# Designing a minibinder for an SgcJ/EcaC family oxidoreductase

The surface this binder covers runs from an exposed helix across several strands and their neighbouring loops, mixing nonpolar patches with charged side chains. It belongs to an SgcJ/EcaC family oxidoreductase from Gemmatimonadota. The structures and binding effects that follow may be plausible, but all are computed and none is measured.

The target sequence: MPADLAPGDRAALESIVRQLEAAWNAMDGSAFAAPFAGDADFVTIRGEHLRGRPAIAAGHAAIFRTIYAGSTNHYTIEVARALRPEVALVHVHSLLDAPQGPLAGRHGARFSLVLTKEPGRWEIAALHNTLEAQQGPPH

The 65-residue starting binder: PRKLTDEEIDALLRVFRNFFYFDNSHVSEDELRDWIRENPDDFYDVLIWLMESSDDGGFFRRRRS

Predicted complex (target, then binder):
């Protein structure tokens, strides 16, 4: 039961997810990285481990100019719950629409966020990206 | 526009592999290479940025400052 978040904390976590979405849709790598902790961990879909807000910003700036140029993303929070009063877990579904190139199309994915509450604000300590489950049953 | 070398295309692919957000297993690496090769101007600025930032250390494993 993910019902333990205080009302203000839930709003803050939701605001961070909207901030990530808005930054993607603006093609702004620095804005995308802004809610991350300075030493945040970022695990990519390919299992690579990136460390630090500067790497997250620069990598997103690069992909926003190239493989995801003109793309849009829509984030849906599937789970948001407190693990501790100052630690939260959020699971997000991403629907990415890439307009052209060999990666063109509509793509689903999921990522998890571990967030920590610092004085006056929440920030992302870790993001883990993963594949979305296959659509439909095997049979 | 100048042609990218195979080494430059490899460097770009290493960056992009870290930032795929979805299953792209249906897209062959040759298709990605051809796309980069056929659109060098779209990738040239990112390649310059990557080469200039290689002194940051730790951004990508192949970098040393």
């Amino acid at each position: 039961m993910p019902a333990d978040l205080a009302p203000g904390d839930r709003a803050a976590l939701e605001s961070i997810v909207r901030q990530l979405e808005a930054a993607w849709n603006a093609m702004d790598g620095s804005a995308f990285a802004a809610p991350f902790a300075g030493d945040a961990d970022f695990v990519t879909i390919r299992g690579e481990h990136l460390r630090g807000r500067p790497a997250i910003a620069a990598g997103h700036a690069a992909i926003f100019r190239t493989i995801y140029a003109g793309s849009t993303n829509h984030y849906t929070i599937e789970v948001a719950r407190a693990l501790r009063p100052e630690v939260a877990l959020v699971h997000v579904h991403s629907l990415l629409d890439a307009p052209q190139g060999p990666l063109a199309g509509r793509h689903g994915a999921r990522f998890s966020l571990v967030l920590t509450k610092e004085p006056g604000r929440w920030e992302i300590a870790a993001l883990h990206n993963t594949l979305e489950a296959q659509q439909g049953p095997p049979h | 526009p100048r042609k990218l070398t195979d080494e430059e295309i490899d460097a770009l692919l290493r960056v992009f592999r870290n930032f795929f957000y979805f299953d792209n297993s249906h897209v062959s690496e040759d298709e990605l290479r051809d796309w980069i090769r056929e659109n060098p101007d779209d990738f040239y600025d990112v390649l310059i940025w990557l080469m200039e930032s290689s002194d940051d250390g730790g951004f990508f494993r192949r970098r040393r400052s």

Each candidate makes one or more swaps in the current lead, the best binder so far, and is compared with it.

1. What does N18H/E31D/V46P do to the starting binder? Computed binding goes down, and no reliable complex emerges. Binder N18 lies against target E48 and V46 against target A62 and T66, while E31 only grazes target P102. Proline may disrupt the third helix, but its effect cannot be separated from the others.

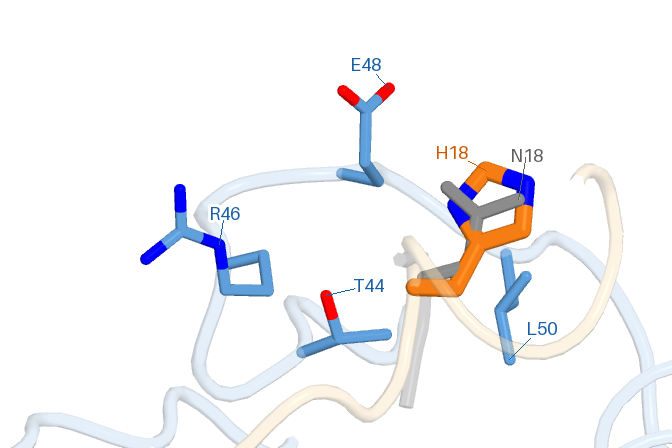
N18H near target T44, R46, E48 and L50, with the old side chain gray, the new one orange and target residues blue. Each close-up shows one of several predicted models, with close polar atoms joined by dashes; the text counts only contacts that most of the models share.

2. How does F16I/V27R/D45N fare? It is a poorer predicted binder, with an uncertain placement. The swaps shrink a side chain resting on target T66 and I67, put a charge beside nonpolar target P102 and L103, and remove the charge that pairs with target R65. Any of these could hurt.

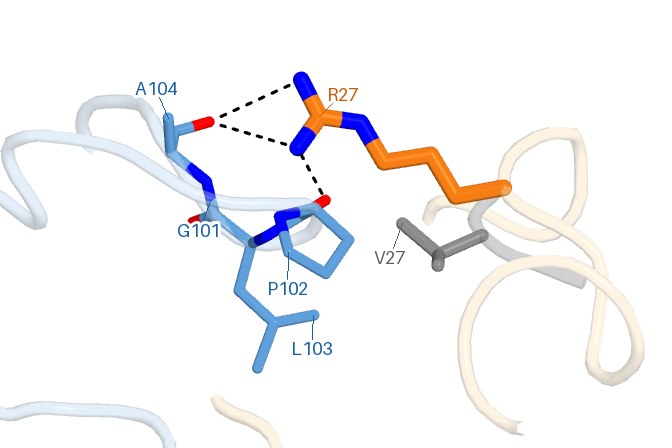
V27R beside target G101, P102, L103 and A104.

3. What about F19E alone? Predicted binding is weaker, and the model finds no convincing fit. Binder F19, in the first helix, nestles among target L50, G59, H60 and I63. Glutamate is probably costly to shield from water in this largely nonpolar spot.

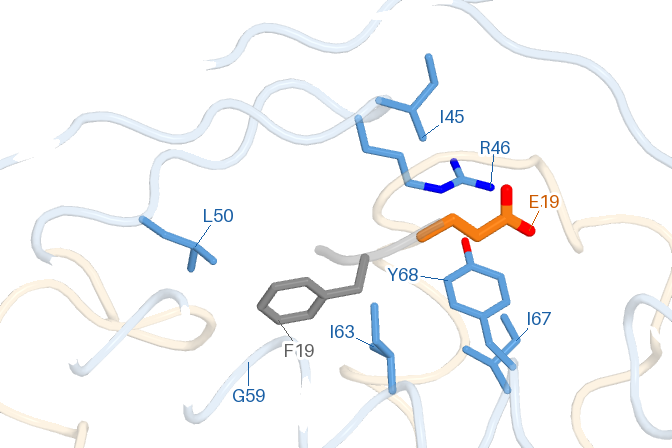
F19E among target residues including L50, G59, I63 and Y68.

4. Where does Y21G/D45E/R61V lead? The modelled interface deteriorates, leaving no trustworthy pose. Binder Y21 reaches from a loop to target W24, F42 and N129 and hydrogen-bonds to target H60, which glycine has no side chain to do. That is a likely cause, though D45E also lengthens the partner of target R65. Binder R61 has no lasting contact to lose.

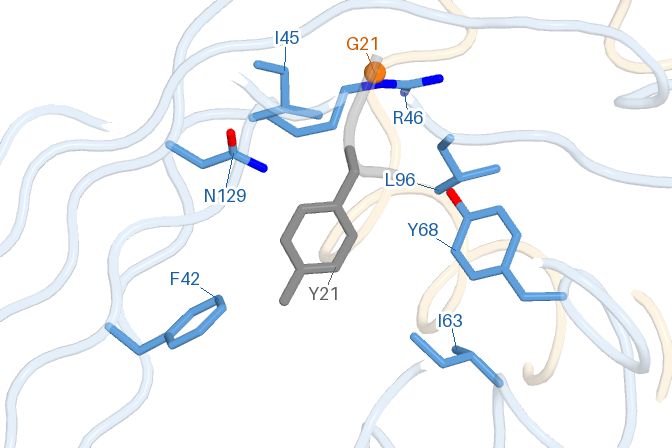
Y21G, laid onto the earlier design's pose, near target F42, I45, Y68, L96 and N129.

5. What happens with F22P/W49L/S53N? Computed binding goes up, and this candidate becomes the current lead. Binder position 22 trades target Y68, L103 and H107 for L131, while neighbouring Y21 gains target L96, H107 and G108. In the third helix, L49 keeps target A58 but gives up A62, and N53 reaches A58 where serine had no steady partner. Proline may stiffen the loop helpfully, but no swap can claim the gain alone.

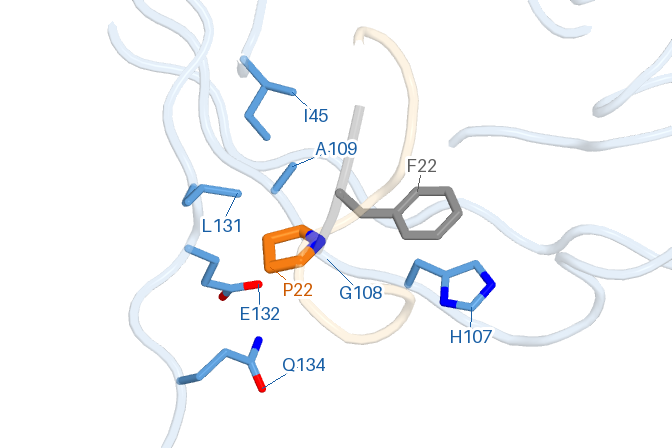
F22P near target I45, H107, A109 and L131.

6. How does the current lead respond to L50T? Predicted binding is much weaker, with no dependable pose. Binder L50 sits in the third helix against target A62. Threonine is shorter, more polar and less suited to helices, so it may undermine both that contact and the binder's fold.

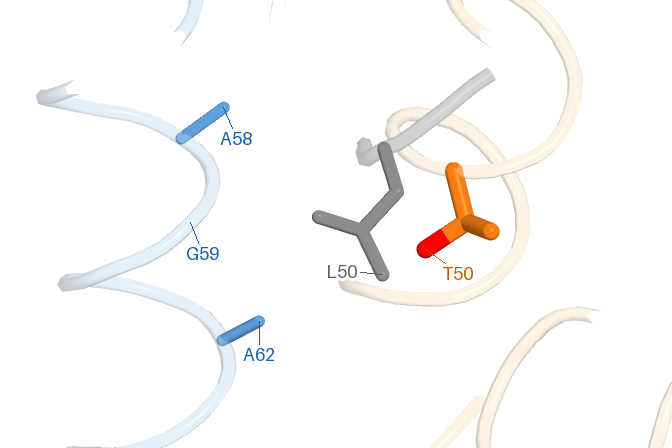
L50T, laid onto the earlier design's pose, beside target A58, G59 and A62.

7. What comes of N18A/N24A/W35F? The modelled interface deteriorates. Binder A18 still touches target E48 and hydrogen-bonds to T44, now through backbone. Binder A24 loses asparagine's hydrogen bond to target H107, and F35 fails to hold tryptophan's contacts with target T66, I67 and P102. Those losses seem to outweigh small gains elsewhere.

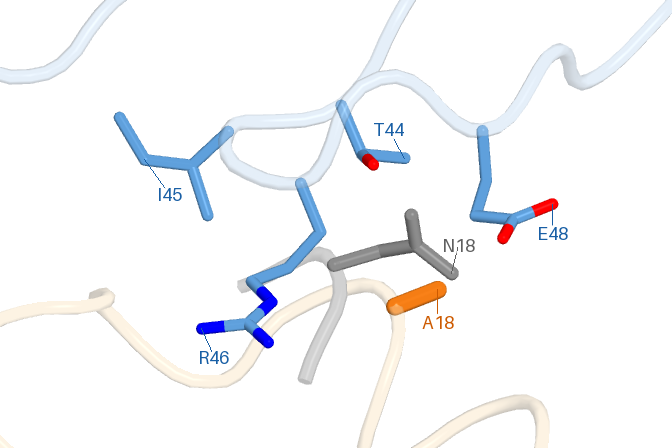
N18A beside target T44, I45, R46 and E48.

8. And R17F/V27I/L50E? This is a far poorer predicted binder, and its position on the target is unresolved. In the current lead, binder R17 touches target R46, V27 touches target L103 and L50 touches target A62. A charge in place of that leucine is a natural suspect given L50T, though the other swaps may contribute.

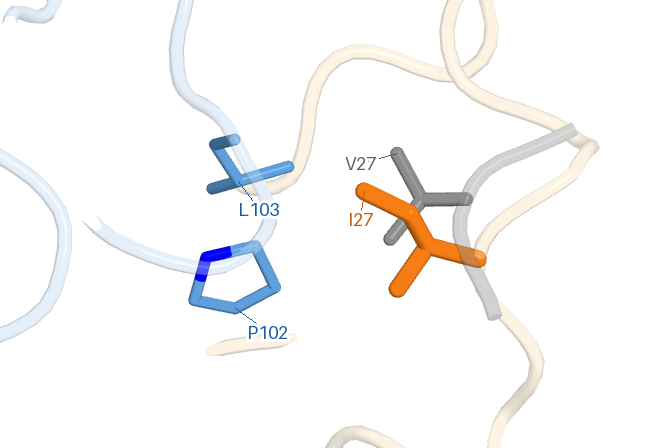
V27I next to target P102 and L103.

9. What is the effect of F16W? Computed binding goes down sharply, and no credible complex forms. Binder F16 fits against target I63, T66 and I67, at the end of the target helix. Tryptophan's larger ring system may not have room there.

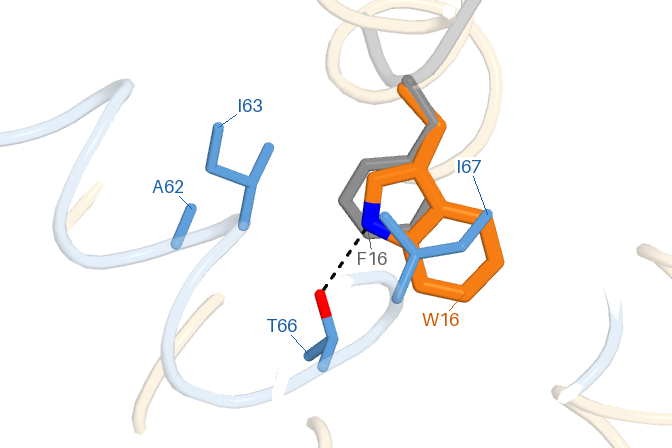
F16W against target A62, I63, T66 and I67.

10. How does N24L/F43L/N53R turn out? Predicted binding is far weaker, again without a settled pose. Leucine at binder position 24 cannot make the side-chain hydrogen bond to target H107. The other swaps remove a ring from target T66 and put a long, charged side chain by target A58. Their individual costs are unknown.

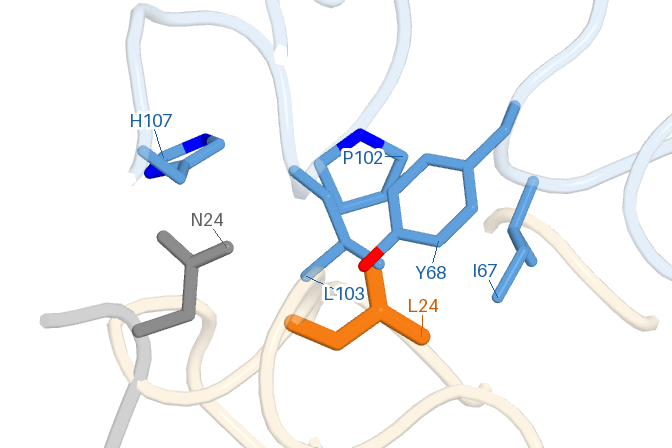
N24L, laid onto the earlier design's pose, near target I67, Y68, P102, L103 and H107.

11. What does F16I do by itself? The modelled interface deteriorates greatly. Isoleucine keeps target T66 and I67 but misses I63, and contacts shift elsewhere, with binder N18 no longer resting on target T44. Since tryptophan also fares badly, this site appears to need phenylalanine's size and flat shape as well as its nonpolar character.

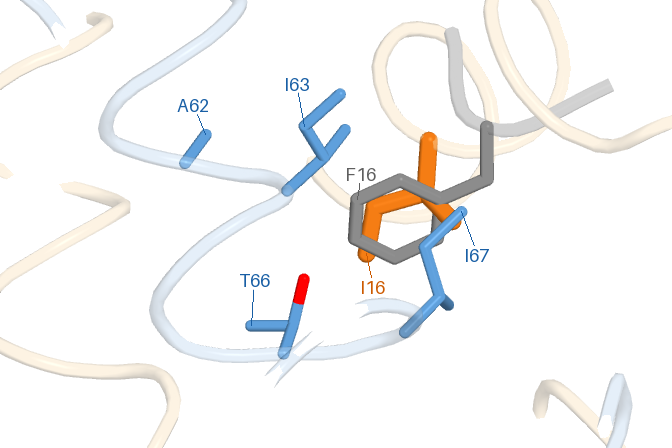
F16I against target A62, I63, T66 and I67.

12. What follows from F43M? Computed binding goes down. Methionine in the third helix still touches target T66, although binder V46 loses that residue and V27 gains target P102. A rigid ring may support the helix better than a flexible chain, but the contacts give no clear explanation.

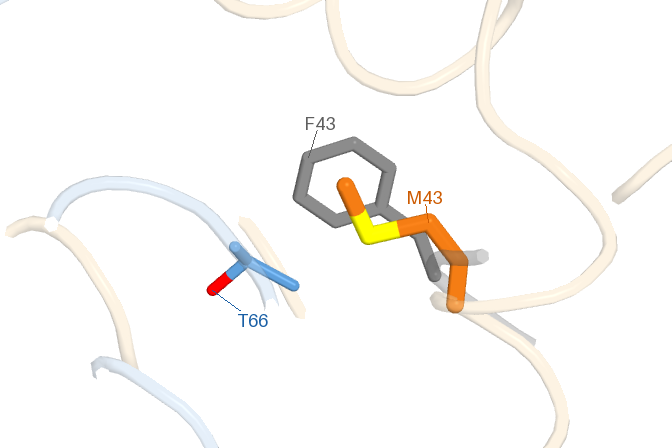
F43M beside target T66.

13. How about F19L/Y21E/N24A? The result is a much poorer predicted binder. Binder L19 retains target G59 and I63 but loses H60 and a backbone hydrogen bond to Y68. Binder Y21 had touched target Y68, L96, H107, G108 and A109 and hydrogen-bonded to N73 and S94, whereas glutamate merely brushes target I45. Binder A24 also gives up the bond to target H107. The tyrosine is the most visible loss, though it is not tested alone.

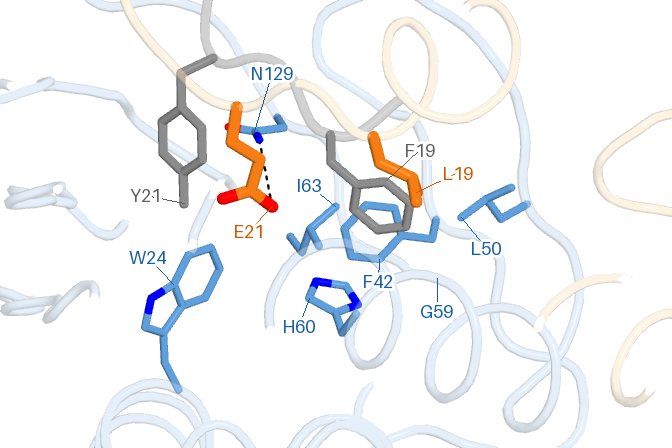
Y21E and F19L, with the old binder laid onto the new pose, near target W24, F42, G59, H60 and I63.

14. What does N18A do on its own? Predicted binding is much stronger, making this the current lead. Alanine stays against target T44 and E48, has a backbone hydrogen bond with T44 and adds a backbone-to-backbone bond with target R46. Binder Y21 also gains a backbone bond with R46, and binder F60 meets target E48 and L50. The small side chain probably lets the two backbones approach more closely. This suggests that N24A, W35F or both masked the benefit in candidate 7.

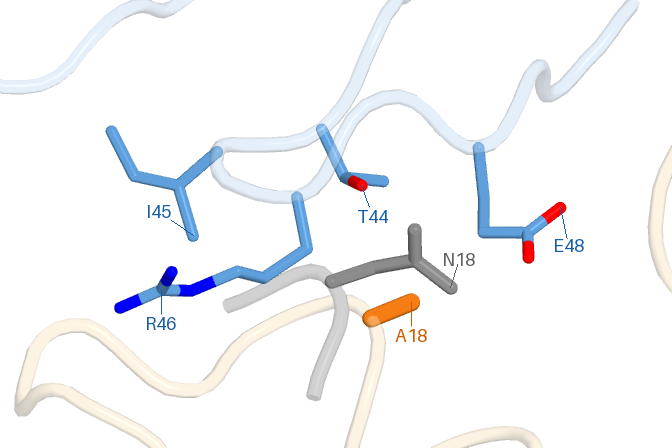
N18A alongside target T44, I45, R46 and E48.

15. Where does F20V leave things? The modelled interface deteriorates. Valine keeps target L103 and the backbone hydrogen bond with R46, but no longer reaches target I67. Binder Y21 loses its backbone bonds with target R46 and Y68, and P22 its bond with R46. The ring may brace the loop by spanning the two nonpolar residues.

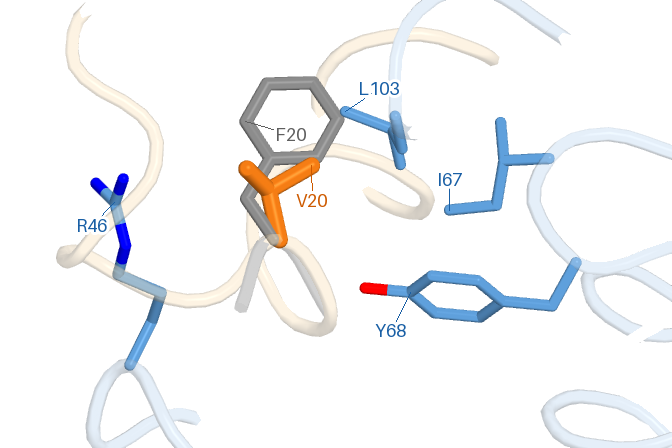
F20V among target R46, I67, Y68 and L103.

16. What does N53Y bring? Computed binding goes down steeply. Tyrosine adds target P54 and A55 to the existing A58 contact, yet in the distant loop binder F20 and Y21 lose backbone hydrogen bonds with target R46, and Y21 also with Y68. The bulky ring may nudge the whole binder out of position, costing more than it gains locally.

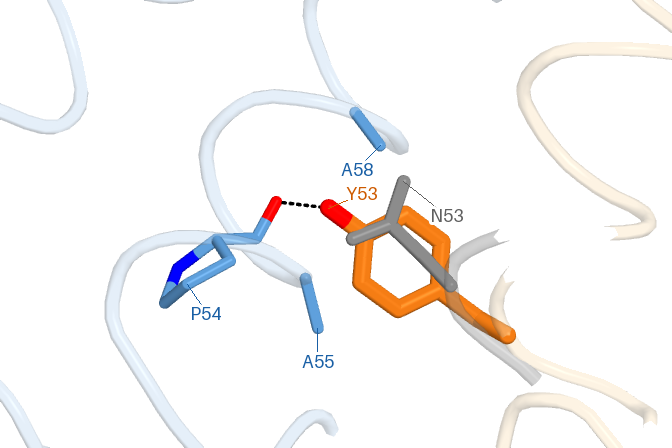
N53Y beside target P54, A55 and A58.

The best design overall is candidate 14, which carries N18A/F22P/W49L/S53N and is a far better predicted binder than the start, with a confidently modelled interface.

Its sequence: PRKLTDEEIDALLRVFRAFFYPDNSHVSEDELRDWIRENPDDFYDVLILLMENSDDGGFFRRRRS

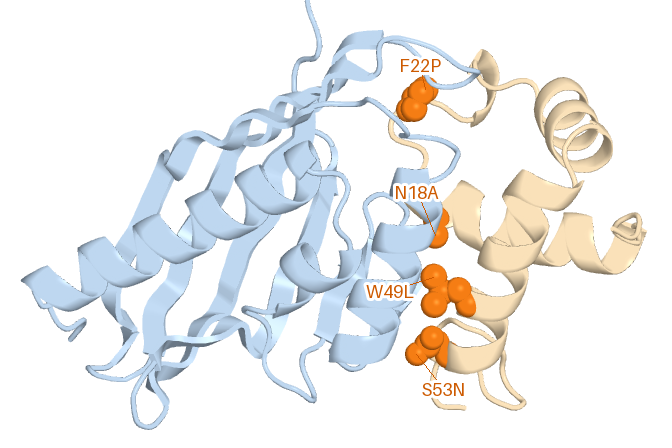
The final complex, with the target pale blue, the binder pale orange and side chains that differ from the start as orange spheres.

So what does this target want? The predictions favor a binder whose residues 18 to 22 lie close enough for backbone hydrogen bonds with target T44, R46 and Y68. A small alanine suits binder position 18. Around it they favor aromatic side chains: F16 on target T66 and I67, F19 by G59 and I63, and F20 across I67 and L103. Binder Y21, against target Y68, L96 and H107, also looks worth keeping, as do N24 and W35, though these are only tested in combination.

Along the target helix, the predictions favor binder F43 on T66 and binder L50 on A62, with L49 and N53 by A58 accepted as a set alongside P22. They argue against a charge at binder position 19, a polar residue at 50, resizing the ring at 16, and a bulky ring at 53 that adds contacts while the loop loses its hydrogen bonds.